Redesigning a minibinder against a bacterial N-acetyltransferase domain-containing protein

The surface this binder covers is a patch of strands and loops on a bacterial N-acetyltransferase domain-containing protein. A tryptophan and a proline offer nonpolar packing, an aspartate and the nearby backbone offer hydrogen bonds, and charged side chains lie around them.

Target sequence: MALTIRAADAADLPGLRALFLATRRETYPWLAPDSLREADLDAQTEGERLWVALGAGDELAGFVSLWQPDGFIHHLYVGRDWRRQGVARALLRALPGWPATRYRLKCLRRNAAALAFYQACGFVEMGAGTGEDGDYLLLESRGDLPLGAEA

Starting binder, 65 residues: MTVAEYKAEIRRLLENPAVKAAFIKKLEENGRTYEEGMRRLERLDDEENLKYWALSLRVYAARGQ

Computed backbone of the complex, before any changes:
């Protein structure tokens, strides 16, 4: 599979909003679906860097958003039809200084598949908490990215 | 802008109490202290990364207008 990873631009926004909404509805099924909106992408990524992954036919496969000051990965989303094809790994590899630069993220305790993916990518638990979306683990990348990680 | 110019702008933005408070809140939500954030800034020497550091704080300054 050939993926193109690049910085997002304004033309990407309609697709990013749709992907963001669809993925959040899947990730947070306990939230009322109509409480989630496409415009939430804009509010949640203001001031952040975004990269997109494009697959065959320039179809949007996923994106990553980064709050640069503390190296915080705010969102790492892969479209339903693109999962388990290395898209998330390719997006992580596009982050500045990866893997030597350490990055942090929050991952819901309920999201066993994402936790397994991050652990396979070399993230280690740094802490835990409870937020608006439920209980989470705070994870930090430790410079190693094991072969065979998928998402 | 140069590395030094971006760092000066970032420090100037953080002199605004509303900007500093918002920045500290965001860092704490992500499990970092202000001191850790400032150490990360001091070690950064990449203009593109510093550009986005500054952009993040400019967002907070715009909200305080």
């Amino acid at each position: 599979m050939a993926l193109t990873i690049r910085a997002a631009d304004a033309a990407d926004l309609p697709g990013l909003r749709a992907l963001f909404l669809a993925t959040r509805r899947e990730t947070y099924p306990w939230l009322a679906p109509d409480s989630l909106r496409e415009a939430d992408l804009d509010a949640q990524t203001e001031g952040e860097r975004l990269w997109v992954a494009l697959g065959a036919g320039d179809e949007l496969a996923g994106f990553v958003s980064l709050w640069q000051p503390d190296g915080f990965i705010h969102h790492l989303y892969v479209g339903r039809d693109w999962r388990r094809q290395g898209v998330a790994r390719a997006l992580l590899r596009a982050l500045p200084g990866w893997p030597a630069t350490r990055y942090r993220l929050k991952c819901l305790r309920r999201n066993a598949a994402a936790l397994a993916f991050y652990q396979a990518c070399g993230f280690v638990e740094m802490g835990a908490g409870t937020g608006e979306d439920g209980d989470y683990l705070l994870l930090e990348s430790r410079g190693d990215l094991p072969l065979g990680a998928e998402a | 802008m140069t590395v030094a110019e971006y760092k000066a702008e970032i420090r100037r933005l953080l002199e605004n109490p509303a900007v500093k408070a918002a920045f500290i809140k965001k860092l704490e939500e992500n499990g970092r202290t202000y001191e850790e954030g400032m150490r990360r800034l001091e070690r950064l020497d990449d203009e593109e990364n510093l550009k986005y550091w500054a952009l993040s704080l400019r967002v907070y300054a715009a909200r305080g207008q």

The structures here are predicted, and every judgment of binding is computed from their interfaces rather than measured.

At the start, the binder's second helix lies across target Trp67, and the following loop reaches target Asp70 and Arg104. Its third helix supplies an arginine beside target Pro69 and Asp70, while its fourth covers target Glu46, Gly47, Arg49 and Trp67 through Pro69. Each candidate makes one or more swaps in the baseline, meaning the best binder so far.

Candidate 1. Arg40Lys, Tyr60Trp and Arg63Glu change three binder contacts: Arg40 hydrogen-bonds to the backbone of target Pro69 and Asp70, Tyr60 rests on target Trp67, and Arg63 forms a salt bridge with target Glu46. There is reason to expect that these swaps make binding much weaker. The complex cannot be modelled reliably, so there are no new contacts to read. Placing a glutamate opposite target Glu46 is one plausible liability.

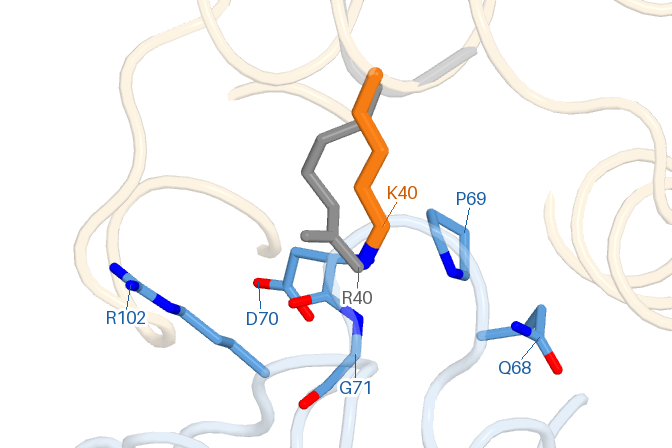
Arg40Lys laid onto the baseline pose, with the old side chain gray, the new one orange and target residues, including Pro69 and Asp70, blue. In every panel, a dashed line is a polar contact in that particular model; the text follows the consensus of the predictions, so the two can differ.

Candidate 2. Phe23Met, Arg40Phe and Arg63Thr replace the same two arginines and a second-helix ring that lies against target Trp67 and Pro69. The predicted verdict on this change is that it destabilizes binding. Met23 reaches only target Trp67, Phe40 meets target Pro69 and Asp70 without hydrogen bonds, and Thr63 has no lasting partner. The lost polar contacts and the thinner packing could both matter.

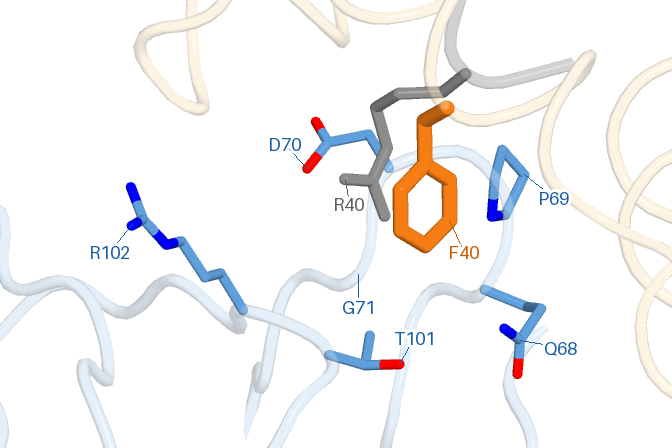
Arg40Phe beside target Gln68, Pro69 and Asp70.

Candidate 3. Glu29Lys, Arg40Thr and Arg63Tyr alter both arginines again, along with a second-helix residue whose backbone hydrogen-bonds to target Lys106. This variant is predicted to bind the target worse. Lys29 keeps the backbone bond, Thr40 only grazes target Pro69, and Tyr63 packs and hydrogen-bonds with target Glu46. A neutral contact may be a poor substitute for that salt bridge, though its effect is not isolated.

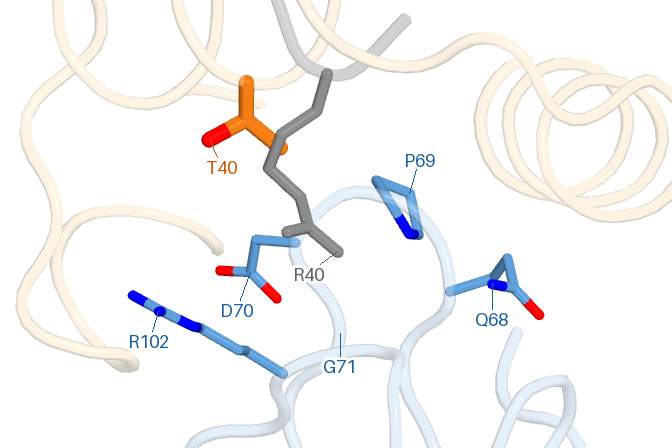
Arg40Thr near target Pro69, Asp70 and Gly71.

Candidate 4. The swaps are Lys26Leu, Gly31Ser and Ser56Gly. Lys26 lies on target Trp67, the backbone of loop residue Gly31 bonds to target Arg104, and Ser56 in the fourth helix bonds to the backbone of target Gly47 while touching Trp67 and Pro69. We can expect much weaker binding. No dependable pose emerges, but glycine at 56 necessarily gives up the hydroxyl and may also loosen the helix.

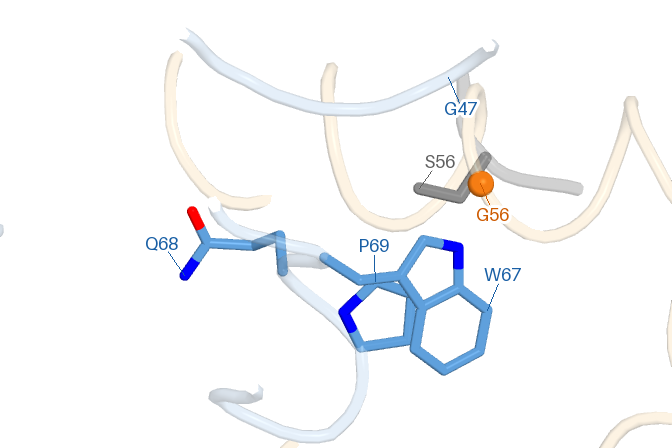
Ser56Gly with target Gly47, Trp67 and Pro69.

Candidate 5. Tyr52Gln and Trp53Phe shrink two neighbours in the fourth helix, where Tyr52 covers target Arg49 and Gln68, and Trp53 covers target Gln68 and Pro69. The computed verdict is stabilizing for binding, and this becomes the baseline. Gln52 keeps both partners, while Phe53 keeps only Pro69. Elsewhere three hydrogen bonds go, but binder Lys26 gains a salt bridge to target Glu48, Val59 reaches target Gly47, and Tyr60 hydrogen-bonds to target Trp67. Less bulk may let the helix settle differently.

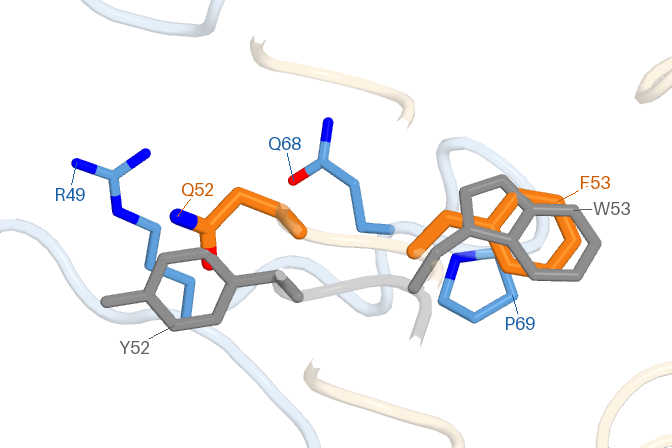
Tyr52Gln and Trp53Phe with target Arg49, Gln68 and Pro69.

Candidate 6. Lys26Gln, Leu27His and Asn30Thr all fall in the second helix. Lys26 pairs with target Glu48 and touches Trp67, Leu27 sits against target Trp67 and Asp70, and Asn30 bonds to target Asp70 and touches Phe72. The variant is predicted to bind far worse, and its placement is uncertain. Removing a charge partner while making the face over target Trp67 more polar is a possible cause.

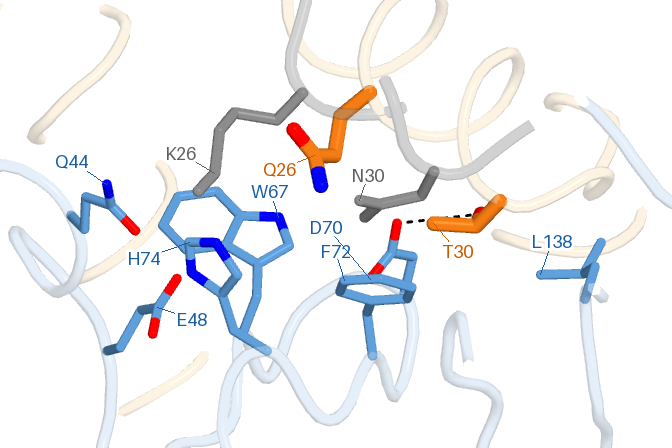
Asn30Thr and Lys26Gln with target Glu48, Trp67, Asp70 and Phe72.

Candidate 7. Here we have Gly31Glu, Gln52Tyr and Ser56Thr. In this baseline Gly31 has no consistent contact, Gln52 rests on target Arg49 and Gln68, and Ser56 bonds to the backbone of target Gly47 and touches Pro69. There is reason to expect stronger binding, and all three swaps are carried forward. Glu31 now packs and hydrogen-bonds with target Tyr136, while Tyr52 and Thr56 keep their predecessors' partners. The new loop contact is a tempting explanation, but the threonine or the restored tyrosine could also contribute.

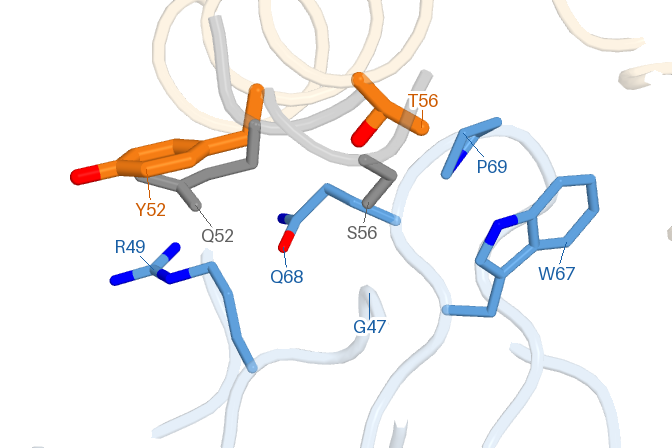
Ser56Thr and Gln52Tyr with target Gly47, Arg49, Gln68 and Pro69.

Candidate 8. Arg40Leu comes alone. The arginine bonds to the backbone of target Pro69 and Asp70 and packs against Asp70, close to the positive charge of target Arg104. The predicted verdict is stabilizing, so Leu40 joins the baseline. Leucine keeps just the Asp70 packing. Binder Glu29 regains its backbone bond to target Lys106 and Asn30 its bond to target Asp70, although contacts with target Pro96 and Tyr103 go. Relief of charge repulsion may help the second helix seat. Arg40's bonds appear dispensable here, which casts suspicion on the Arg63 swaps in the first three candidates.

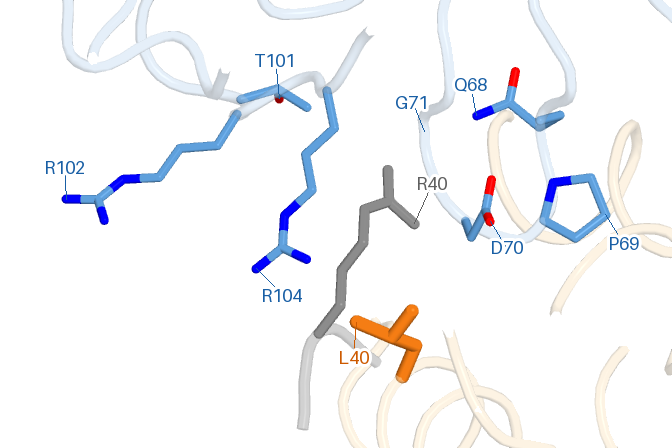
Arg40Leu with target Pro69, Asp70 and Arg104.

Candidate 9. Leu27Val and Glu31Asp each remove one carbon. Leu27 touches target Trp67 and Asp70, while Glu31 now lies against target Lys106, Tyr136 and Leu138, with a salt bridge to the first and a hydrogen bond to the second. This variant is modelled to bind worse. Asp31 keeps both polar links but packs only against Tyr136, and binder Val27 and Asn30 both lose target Asp70. The shorter side chains probably lack the reach to fill this region.

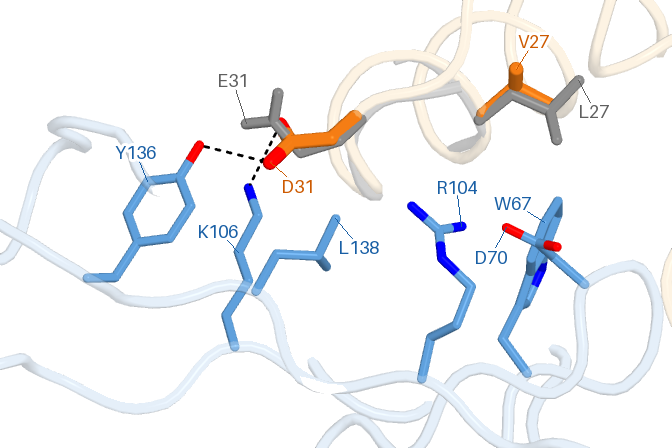
Glu31Asp and Leu27Val with target Trp67, Asp70, Lys106 and Tyr136.

Candidate 10. Arg32Gln neutralizes a loop residue that holds target Asp70 by a salt bridge, a bond to its backbone and packing, while lying against the like-charged target Arg104. The expectation is that this single swap makes binding much weaker. Gln32 hardly reaches either residue, the binder shifts, and Leu27 and Asn30 lose their packing against target Asp70. I infer that this arginine anchors the loop, and that its grip outweighs any repulsion.

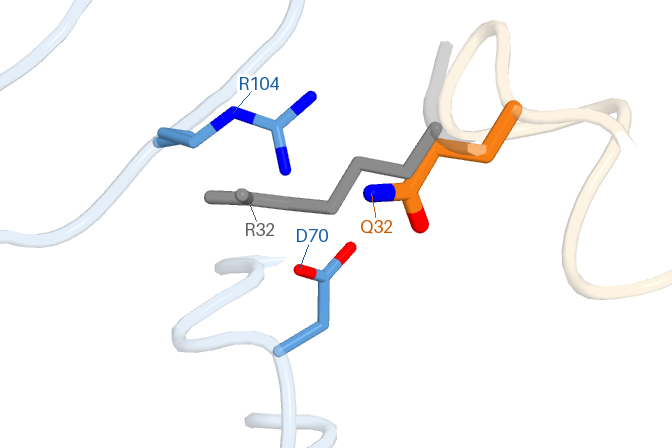
Arg32Gln beside target Asp70 and Arg104.

Candidate 11. Leu27Phe, Arg32Lys and Asn49Gln replace the leucine over target Trp67 and Asp70, that same arginine, and a fourth-helix asparagine that packs and hydrogen-bonds with target Gln68. The computed verdict is strongly destabilizing. Phe27 keeps both partners, and Lys32 keeps the salt bridge but not the bond to the backbone of target Asp70. Gln49 also lacks its predecessor's hydrogen bond. Positive charge alone may be insufficient at 32, although the accompanying swaps blur the comparison.

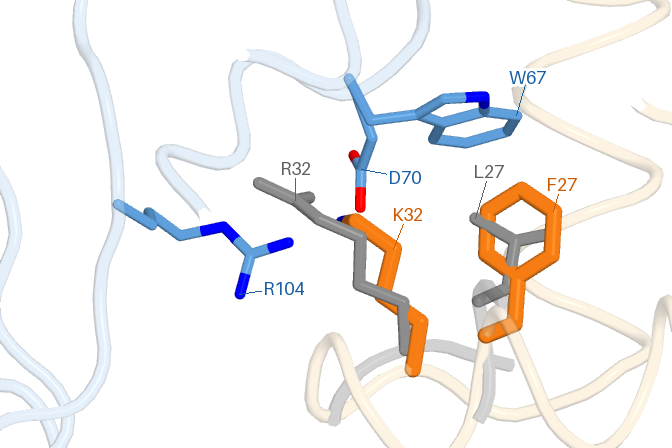
Arg32Lys and Leu27Phe with target Trp67, Asp70 and Arg104.

Candidate 12. Tyr52Leu and Phe53Ile put aliphatic side chains in place of two rings, the first on target Arg49 and Gln68, the second on target Pro69. The variant is predicted to bind less well. Both keep those partners, with Leu52 adding target Pro69 and Ile53 adding target Trp67, yet binder Phe23 and Leu27 come off Trp67. Extra packing by the fourth helix seems to come at the expense of the second.

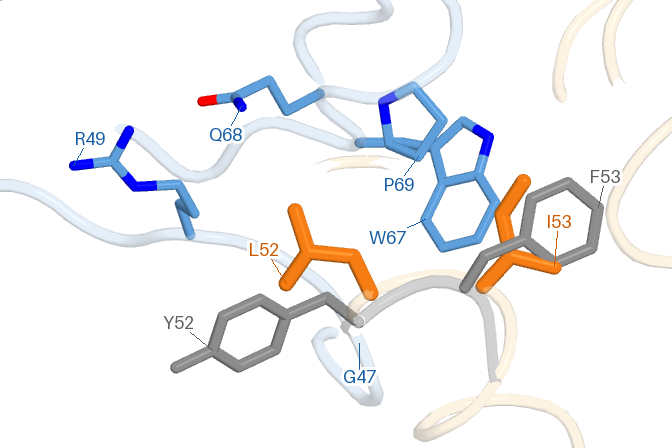
Tyr52Leu and Phe53Ile near target Arg49, Trp67, Gln68 and Pro69, with the old binder laid onto the new pose.

Candidate 13. The swaps are Phe23Ile, Glu48Tyr and Tyr60Gln. Phe23 packs against target Trp67, Tyr60 hydrogen-bonds to it, and the binder's own Glu48, in the fourth helix, pairs with target Arg49. There is reason to expect far weaker binding. The model gives no trustworthy arrangement, so I can only suggest that removing a salt bridge while changing two partners of the tryptophan is too disruptive.

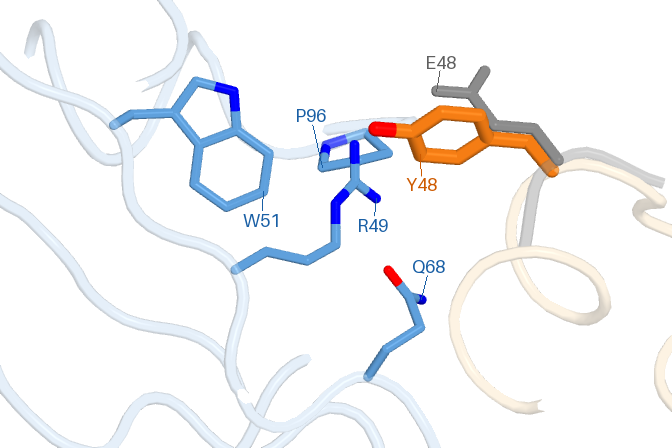
Binder Glu48Tyr laid onto the baseline pose, near target Arg49, Trp51, Gln68 and Pro96.

Candidate 14. Leu27Arg, Asn49Phe and Val59Ile enlarge three side chains. Leu27 contacts target Trp67 and Asp70, Asn49 bonds to target Gln68, and Val59 rests on target Glu46 and Gly47. The change is predicted to be heavily destabilizing. Arg27 adds a salt bridge to target Asp70, but Phe49 meets target Gln68 and Pro69 without a hydrogen bond, Ile59 loses target Gly47, and Leu40 leaves target Asp70. Crowding may outweigh the new charge pair, though the contacts do not clearly explain so large a drop.

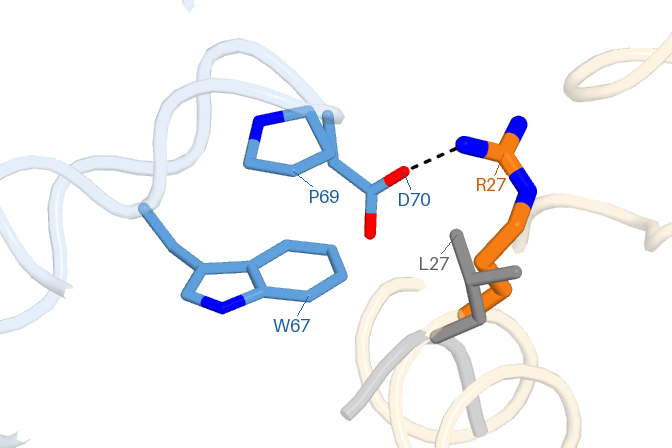
Leu27Arg with target Trp67, Pro69 and Asp70.

Candidate 15. Leu27Met and Phe53Leu keep both sites hydrophobic, one facing target Trp67 and Asp70, the other target Pro69. This variant is computed to bind worse. Met27 touches only target Trp67, and Leu53 reaches both Trp67 and Pro69. Binder Phe23 loses the tryptophan, and Asn30 loses target Asp70. As in candidate 12, an aliphatic residue at 53 accompanies a disturbed second helix, suggesting that shape matters as well as hydrophobicity.

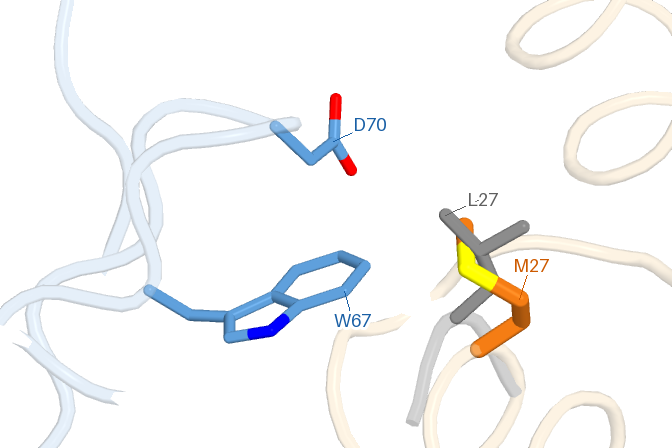
Leu27Met beside target Trp67 and Asp70.

Candidate 16. Phe23Tyr, Glu29Met and Asn49Gly alter, respectively, the ring on target Trp67, the residue whose backbone bonds to target Lys106, and a partner of target Gln68. We should expect binding to be much weaker. The binder moves: Tyr23 merely brushes target Asp70, Gly49 scarcely meets target Pro69, and Met29 lies on target Ala43 with a backbone bond to His74. Binder Leu27 loses both its partners. The displaced pose apparently offers too little in exchange, and no single swap can be blamed.

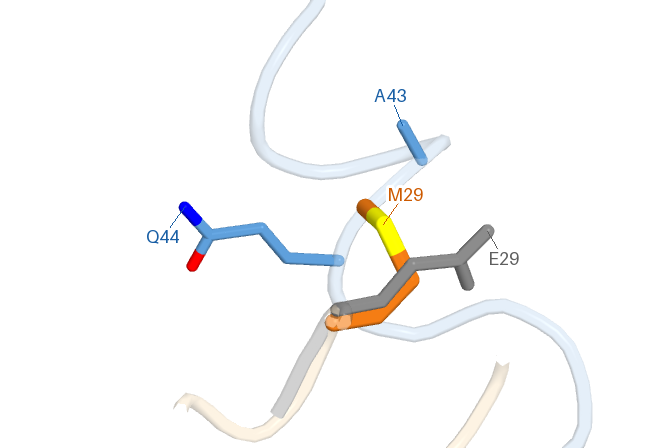
Glu29Met near target Ala43 and Gln44, with the old binder laid onto the new pose.

Candidate 17. Leu27Met, Glu29Asn and Tyr52Lys change the leucine on target Trp67 and Asp70, the backbone partner of target Lys106, and the ring over target Arg49 and Gln68. The modelled verdict is strongly destabilizing for binding. Asn29 preserves the backbone bond, but Met27 again misses target Asp70, and Lys52 lies against target Arg49 and Pro69. Repulsion between that lysine and arginine probably adds to the packing losses.

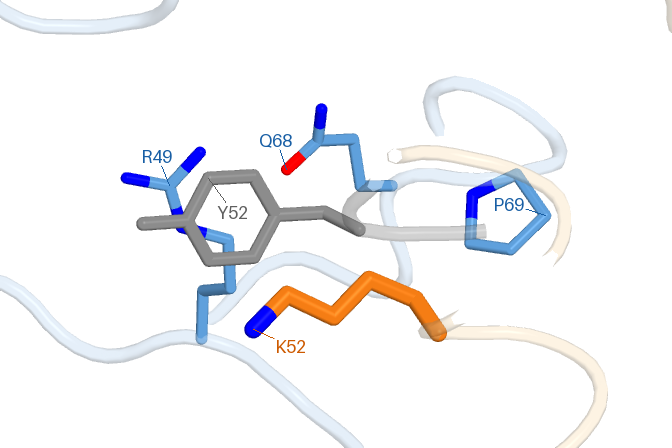
Tyr52Lys with target Arg49, Gln68 and Pro69.

Candidate 18. Leu27Phe, Glu48Asp and Phe53Met replace the same leucine, the binder's salt-bridge partner for target Arg49, and the ring on target Pro69. The variant is expected to bind far worse. Phe27 keeps only target Trp67, Met53 stays on target Pro69, and Asp48 makes just a glancing contact with target Gln68. Aspartate may be too short to reach target Arg49, and reduced packing around target Asp70 could compound the loss.

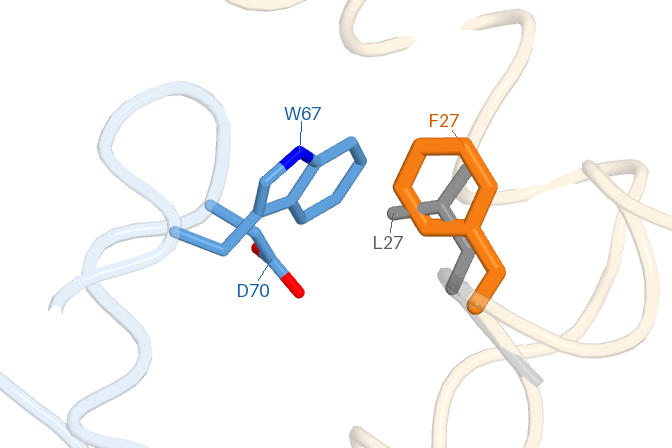
Leu27Phe beside target Trp67 and Asp70.

Candidate 19. Asn30Ser, Glu31Gly and Glu48Asp trim three binder side chains. Asn30 contacts target Asp70 and Phe72, Glu31 spans target Lys106, Tyr136 and Leu138, and Glu48 pairs with target Arg49. There is reason to expect weaker binding. Ser30 keeps the hydrogen bond to Asp70 and the packing on Phe72, but Gly31 only skims target Arg104 and Leu138, and Asp48 has no steady partner. The two missing salt bridges are a likely cost.

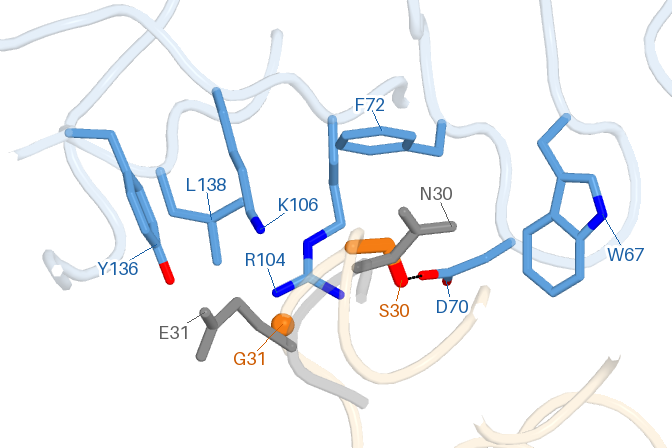
Asn30Ser and Glu31Gly with target Asp70, Phe72, Lys106, Tyr136 and Leu138.

The best design overall is candidate 8, which is predicted to bind far better than the starting binder and has a confidently modelled interface. It carries Gly31Glu, Arg40Leu, Trp53Phe and Ser56Thr, with position 52 back at its original tyrosine.

Final binder sequence: MTVAEYKAEIRRLLENPAVKAAFIKKLEENERTYEEGMRLLERLDDEENLKYFALTLRVYAARGQ

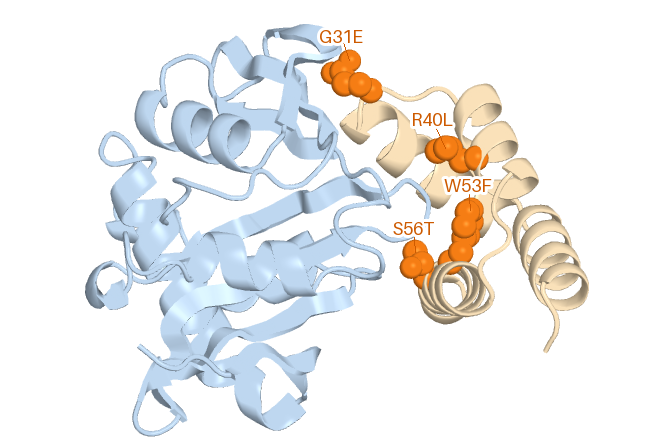
The whole final complex, with the target pale blue, the binder pale orange and the side chains that differ from the start as orange spheres.

The predictions favor a binder that holds the target's Trp67 to Asp70 stretch with its second and fourth helices together. The clearest evidence comes from single swaps: arginine is preferred to glutamine at binder position 32, where it engages both the charge and the backbone of target Asp70, and leucine is preferred to arginine at 40, near target Arg104.

The other preferences rest on grouped swaps and are less certain. Over target Trp67, the models favor binder Phe23, Leu27 and Tyr60, with Lys26 also reaching target Glu48. They favor phenylalanine at 53 on target Pro69, and accommodate tyrosine or glutamine at 52. Small polar side chains supply hydrogen bonds, from Asn30 to target Asp70, Asn49 to target Gln68 and Thr56 to the backbone of target Gly47. Around these, long charged side chains meet their opposites: Glu31 with target Lys106, binder Glu48 with target Arg49, and Arg63 with target Glu46.

The predictions argue against shortening those glutamates, putting like charges opposite target Arg49 or Glu46, introducing glycine into the fourth helix, or replacing Leu27, since every candidate that changes it fares worse. They also tend to disfavor a new local contact that comes at the cost of the existing hold on target Trp67 and Asp70.